# Designing a minibinder for a PqqD family chaperone

The target is a lasso peptide biosynthesis PqqD family chaperone from Exiguobacterium.

Target sequence: MMETLKANRKFLRKEDILASEMDGELVMMSVTQGKYFSIGQSGVAIWGLLDQERTITELVHLLQERYEVDEETCRTEVTRFIELLVQKELVEVK

Starting binder: SKEELEEFRERSDELLEEAKERIEENPEEVDDDMIEIYYEEYGFLGMAEGMLVVALKKLGVEDEERALKVVEKIMKKYLEMQ

Co-folded model of the target and the binder:
């Protein structure tokens, strides 16, 4: 639990999170939590890639294939967003 | 159920008004990273109202038609899970 962000851990979006796109952002519902979320445009790409189990390093490299961003900046942003998803229980940690 | 979705459509004006009231009670700035809202009402219409709050906060309270369409899509997905 306290070590959920170790380099080898994989993250997968939960199946019970329902989402619909709204102007390039996502509006989401967690049925099991009884909570509603909206993810801004910067997080939509990360959320999309979590339809498969992926490590933070894998996410960073996949995002760099599509966007001009240096690895350090991308890793910082991806790590911050993954921490948020884990905190809100929107992803499984494998 | 199909009946629950029809009730959502029939009561959409009421749900919009309730959602707008909740927004007026909590007129916080929209966070670009994530909005999180807890709902107190249970059942299909309660979930739909909670989603309307999120949608209206992001779109603007005047954008009722798009908010309803977004929420209906999500509620349809919920029914497909059942």
């Amino acid at each position: 639990m306290m070590e959920t962000l170790k380099a080898n851990r994989k993250f997968l979006r939960k199946e019970d999170i329902l989402a619909s796109e709204m102007d390039g952002e996502l509006v989401m519902m967690s049925v099991t939590q009884g909570k509603y979320f909206s993810i801004g445009q910067s997080g939509v790409a990360i959320w999309g890639l979590l339809d498969q189990e992926r490590t933070i390093t894998e996410l960073v490299h996949l995002l760099q294939e599509r966007y001009e961003v240096d690895e350090e900046t991308c890793r910082t942003e991806v790590t911050r967003f993954i921490e948020l998803l884990v905190q809100k229980e929107l992803v499984e940690v494998k | 159920s199909k009946e629950e979705l029809e009730e959502f459509r029939e009561r959409s004006d009421e749900l919009l008004e309730e959602a707008k009231e909740r927004i007026e009670e909590n007129p916080e700035e929209v966070d670009d990273d994530m909005i999180e809202i807890y709902y107190e009402e249970y059942g299909f219409l309660g979930m739909a109202e909670g989603m309307l709050v999120v949608a209206l906060k992001k779109l603007g309270v005047e954008d009722e038609e798009r908010a309803l369409k977004v929420v209906e899509k999500i509620m349809k997905k919920y029914l497909e899970m059942q």

All structures and binding effects here are computed predictions, not measurements.

## The paired strand and the helices beside it

The starting binder is our first template, the design to beat. Its Asp33 forms a backbone hydrogen bond with target Gly40 and a salt bridge with target Arg80. Is predicted binding lower or higher after D33E?

Result: Neither; essentially the same, so the template stays. Glutamate keeps the backbone bond but loses the salt bridge, apparently at little cost.

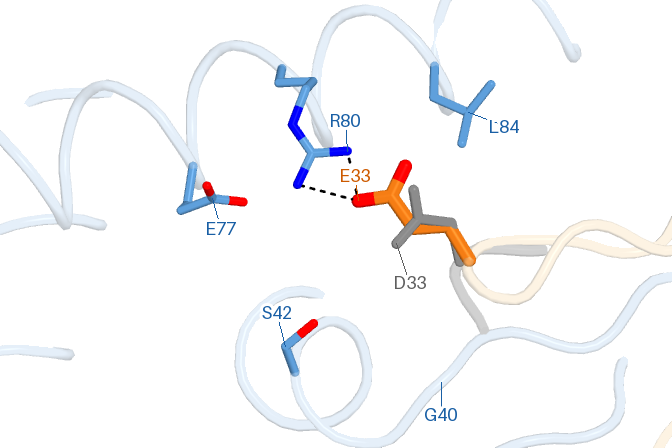
D33E, with the old side chain gray, the new one orange, and target residues including Gly40 and Arg80 blue. Each close-up shows one of several predicted models, with close polar atoms joined by dashes; the description keeps to bonds found in a majority of the models.

Binder Tyr39 touches target Gly34 and Tyr36. On the binder's helices, Lys58 meets target Met22, Glu25 and Ser38, and Val70 meets target Met22 and Val27. Does Y39P+K58R+V70A compromise predicted binding?

Result: No, it's an improvement, and becomes the template. Arg58 hydrogen-bonds to the backbone and side chain of target Ser38, Ala70 gains a backbone hydrogen bond to target Ser20, and Pro39 stays against target Tyr36. The new bonds may explain the gain, though the mutations share the credit.

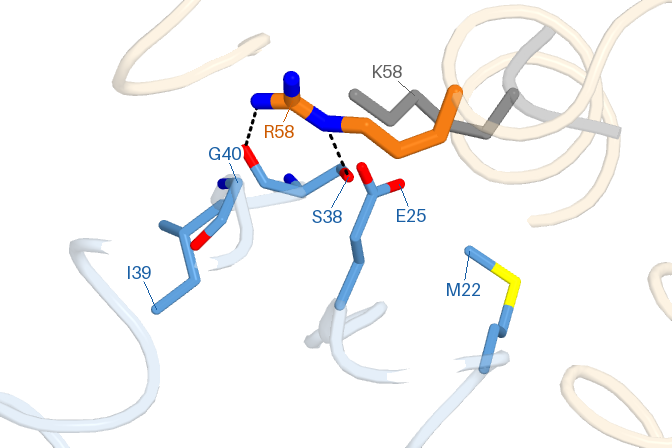
K58R beside target Met22, Glu25 and Ser38.

Binder Asp33 now touches target Gly40, Arg80 and Phe81, while Pro39 and Arg58 hold the target's strand at Tyr36 and Ser38. Might D33S+P39Y+R58K be expected to bind more poorly?

Result: Yes, far poorer binding is expected. The complex cannot be modelled reliably, so no contacts explain the drop.

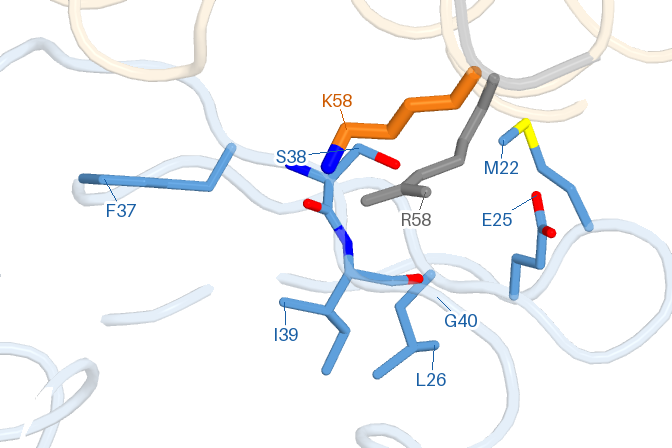
R58K laid onto the template's pose, near target Met22, Glu25 and Ser38.

Now take binder Arg58 alone, with its bonds to target Ser38. Is predicted binding lower or higher after R58K?

Result: Lower. Lysine still touches target Met22 and Ser38, but the hydrogen bonds disappear. The charge is unchanged, so arginine's advantage probably lies in its broad, hydrogen-donating guanidinium group.

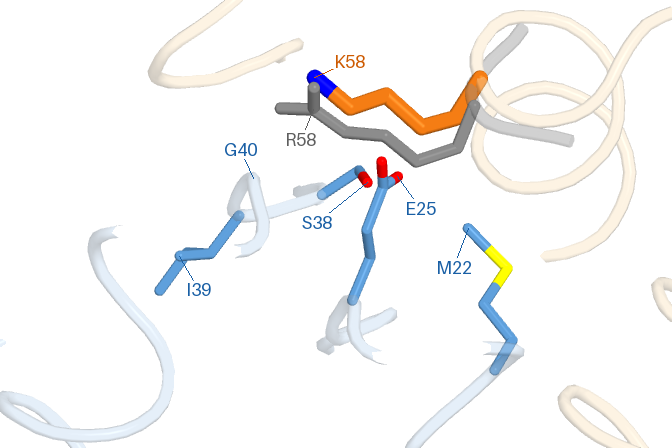
R58K beside target Met22, Ser38 and Ile39.

Binder Tyr38, in a loop, rests against target Lys35, and Tyr78, in the third helix, covers target Met29 and Val31. Does Y38A+Y78N compromise predicted binding?

Result: Yes, it does. Ala38 only grazes target Tyr36, and Asn78 meets target Leu18 and Met29 but not Val31. A small polar amide probably suits this greasy patch poorly, though either mutation could be responsible.

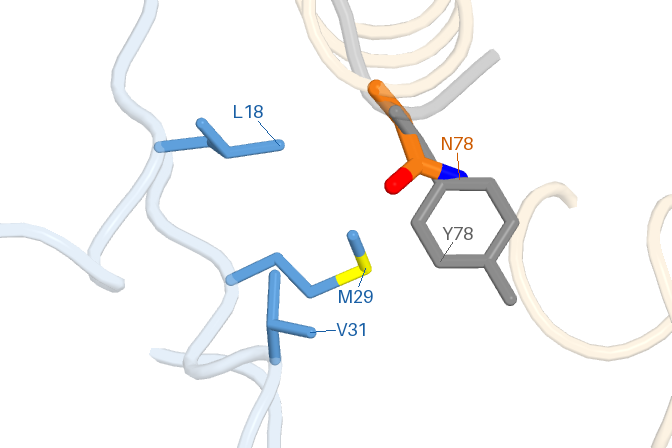
Y78N beside target Leu18, Met29 and Val31.

In the binder's second helix, Arg58 bonds to target Ser38, and Leu59 leans on target Met22. Might R58I+L59V be expected to bind more poorly?

Result: Yes, much poorer binding is expected. Both new side chains reach target Met22, but isoleucine cannot replace arginine's hydrogen bonds, a likely cause. Binder Ala70 also loses its bond to target Ser20.

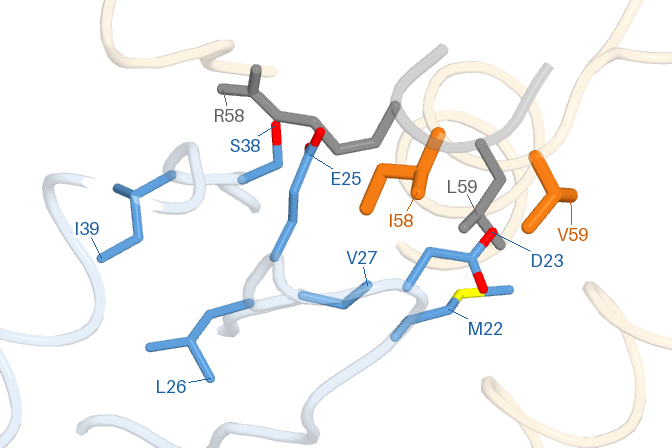
R58I+L59V near target Met22, Val27 and Ser38.

Binder Asp33 pairs with target Arg80, while binder Lys77 touches target Leu18 and hydrogen-bonds to the backbone of target Ala19. Is predicted binding lower or higher after D33N+K77M?

Result: Neither, and the template stands. Asn33 keeps its backbone bond to target Gly40, and Met77 stays against target Leu18. The lost salt bridge and lysine hydrogen bond seem dispensable here.

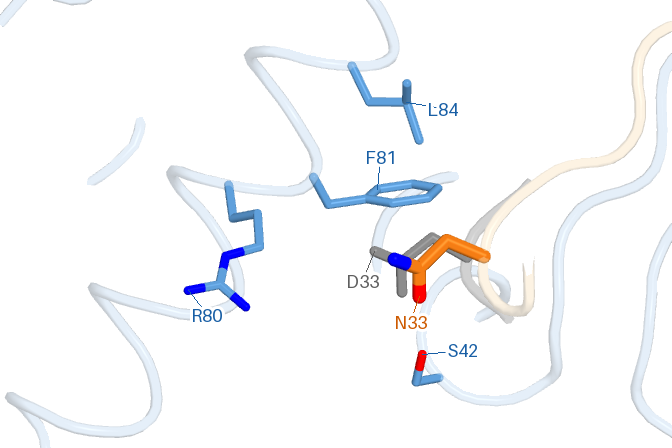
D33N near target Arg80, Phe81 and Leu84.

Target Ser38 bonds to both the backbone of binder Ile35 and the side chain of binder Arg58. Does I35F+R58M compromise predicted binding?

Result: Yes, severely. Phe35 preserves the backbone bond, and Met58 lies against target Met22, Val27 and Ser38 without hydrogen bonding. This fits a need for arginine, although phenylalanine may contribute, since neighbouring binder Met34 loses contact with target Ile39 and Leu84.

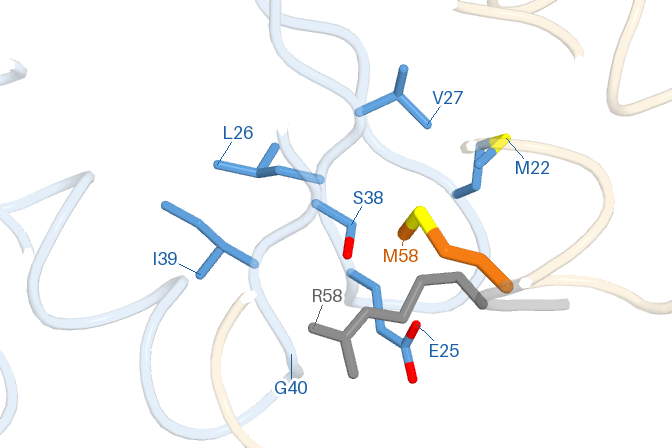
R58M among target Met22, Leu26, Val27 and Ser38.

## The ends of the binder's strand and the helical face

Binder Asp33 sits by target Gly40, Arg80 and Phe81, and Met51, in the second helix, covers target Met29 and Tyr36. Might D33E+M51L be expected to bind more poorly?

Result: No; it is predicted to bind better, and becomes the template. Both positions keep their partners, so the contacts don't explain the gain. D33E alone was neutral, which hints at leucine, but that was on a different template.

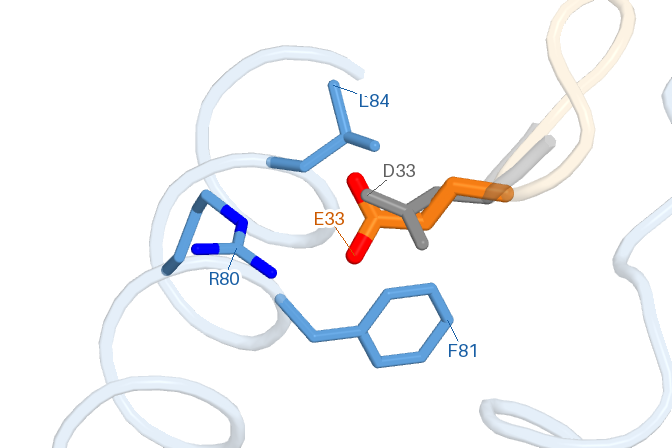
D33E beside target Arg80, Phe81 and Leu84.

Just past the binder's strand, Tyr38 still rests against target Lys35. Is predicted binding lower or higher after Y38D?

Result: Higher, and the mutation is carried forward. Asp38 forms a salt bridge with that lysine, suggesting that an opposite charge suits it better than an aromatic ring does.

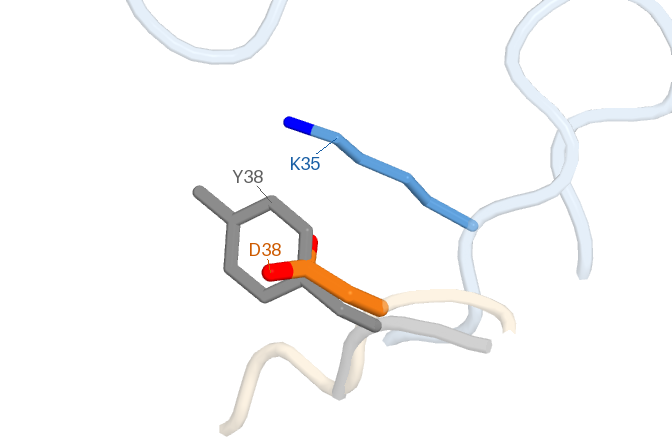
Y38D beside target Lys35.

Binder Ile37 pairs backbone to backbone with target Tyr36, and binder Arg66 forms a salt bridge with target Asp23. Does I37V+R66K compromise predicted binding?

Result: No, it's an improvement, and both mutations join the template. Val37 and Lys66 keep those interactions. Binder Leu59 gains contact with target Asp23 while binder Val54 loses target Val27, which offers no clear explanation.

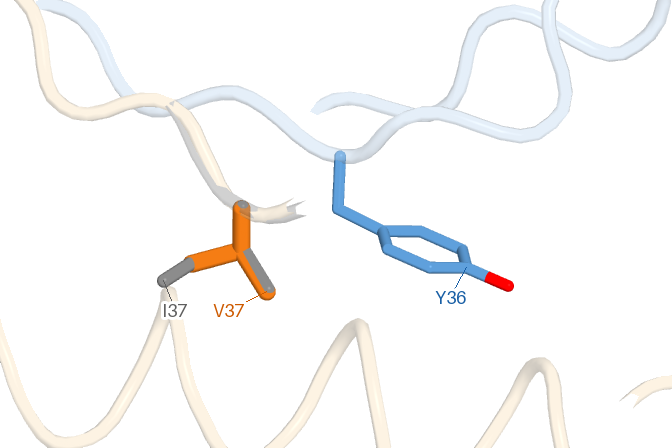
I37V beside target Tyr36.

## The target's helical patch and the rim

Binder Met34, on the strand, nestles among target Phe37, Ile39, Leu84, Lys88 and Leu90. Binder Asp31, in a loop, has no lasting partner on the target. Might D31N+M34I be expected to bind more poorly?

Result: No; similar binding is expected, and the template stays. Ile34 keeps target Leu84 and Lys88 and trades the others for Phe81 and Leu85, apparently an even exchange. Asn31 remains unengaged.

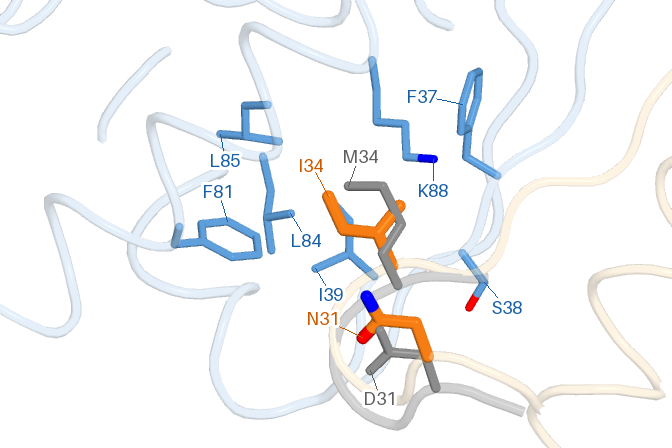
D31N+M34I, with target Phe81, Leu84, Leu85 and Lys88.

Binder Asp63 is another loop residue without a stable target contact. Is predicted binding lower or higher when it changes along with the nestled Met34, in M34I+D63N?

Result: Neither; essentially the same. Ile34 again reaches target Phe81 and Leu85, and Asn63 finds no partner.

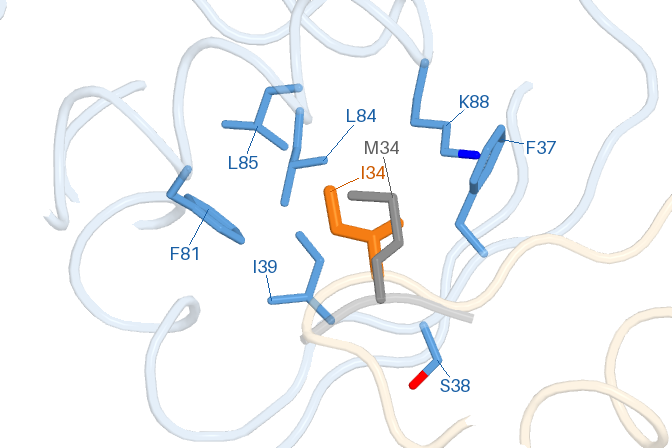
M34I near target Phe37, Phe81 and Leu85.

Now isolate binder Met34, in its patch between the target's strand and helix. Does M34I compromise predicted binding?

Result: No, it matches the template, which keeps methionine. Isoleucine touches target Phe37, Phe81, Leu84, Leu85 and Lys88, so the patch seems to accept either hydrophobic shape.

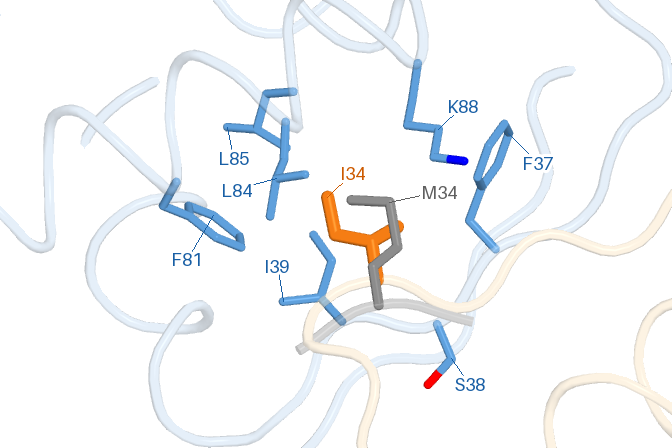
M34I among target Phe37, Leu84 and Lys88.

Binder Met34 fills that patch, while Leu51 lies against target Met29 and Tyr36. Might M34E+L51F be expected to bind more poorly?

Result: Yes, far poorer binding is expected. Glu34 forms a salt bridge with target Lys88 but abandons the hydrophobic contacts, and binder Glu33 loses its bonds to target Gly40 and Arg80. Phe51 adds contact with target Val27 and Met28. A charge in a greasy patch is the likely problem, though the larger ring cannot be ruled out.

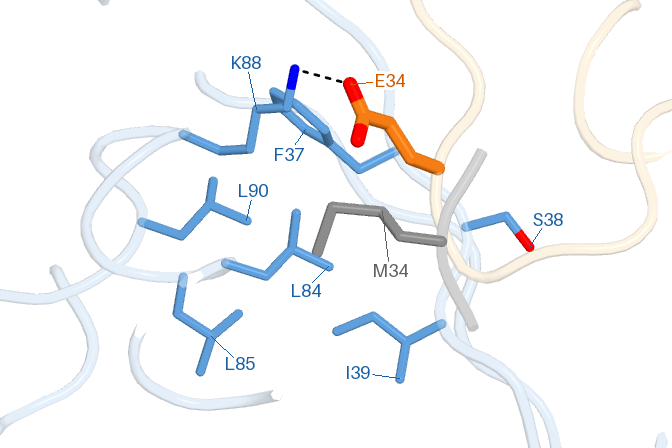
M34E near target Phe37, Leu84, Lys88 and Leu90.

Binder Lys73, in the third helix, only brushes target Ser20. Is predicted binding lower or higher after K73E?

Result: Neither, so the template is unchanged. Glu73 hydrogen-bonds to that serine while binder Ala70 loses its own bond to it, and the effects may cancel.

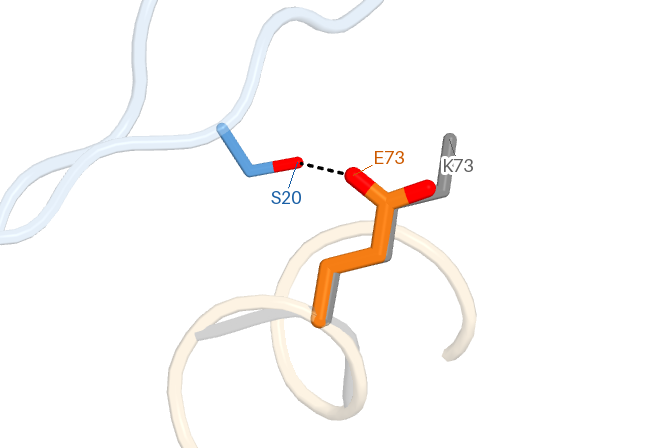
K73E beside target Ser20.

## The whole interface

The best design carries D33E+I37V+Y38D+Y39P+M51L+K58R+R66K+V70A. Its interface is modelled confidently, and it is predicted to bind far better than the starting binder.

Final binder: SKEELEEFRERSDELLEEAKERIEENPEEVDDEMIEVDPEEYGFLGMAEGLLVVALKRLGVEDEEKALKAVEKIMKKYLEMQ

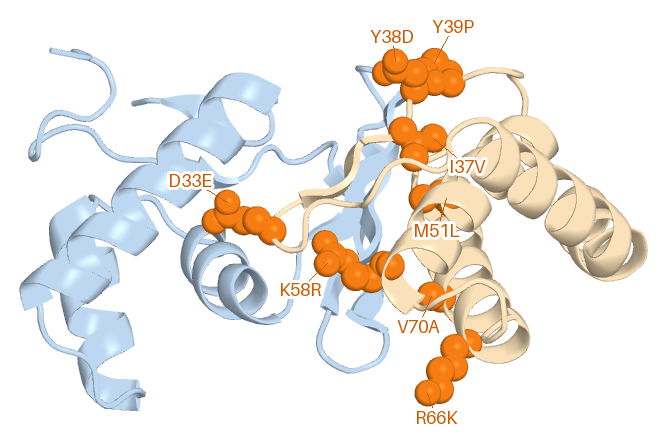
The final complex, with the target pale blue, the binder pale orange, and side chains that differ from the start as orange spheres.

So what does this target want? The predictions favor a binder whose backbone at positions 33, 35 and 37 pairs with target Gly40, Ser38 and Tyr36. They favor arginine at binder position 58, bonding to target Ser38, and aspartate at 38, facing target Lys35. Single mutations support both of these side chains.

They also favor methionine or isoleucine at binder position 34, and hydrophobic cover for target Met29, supplied by binder Leu51 and Tyr78. Binder Glu33, Val37, Pro39, Leu51, Lys66 and Ala70 arrive in combinations, so their separate worth is uncertain.

Above all, the predictions argue against replacing binder Arg58, even with lysine. A charge at 34 together with a bulky ring at 51 is also best avoided, as is alanine at 38 together with asparagine at 78.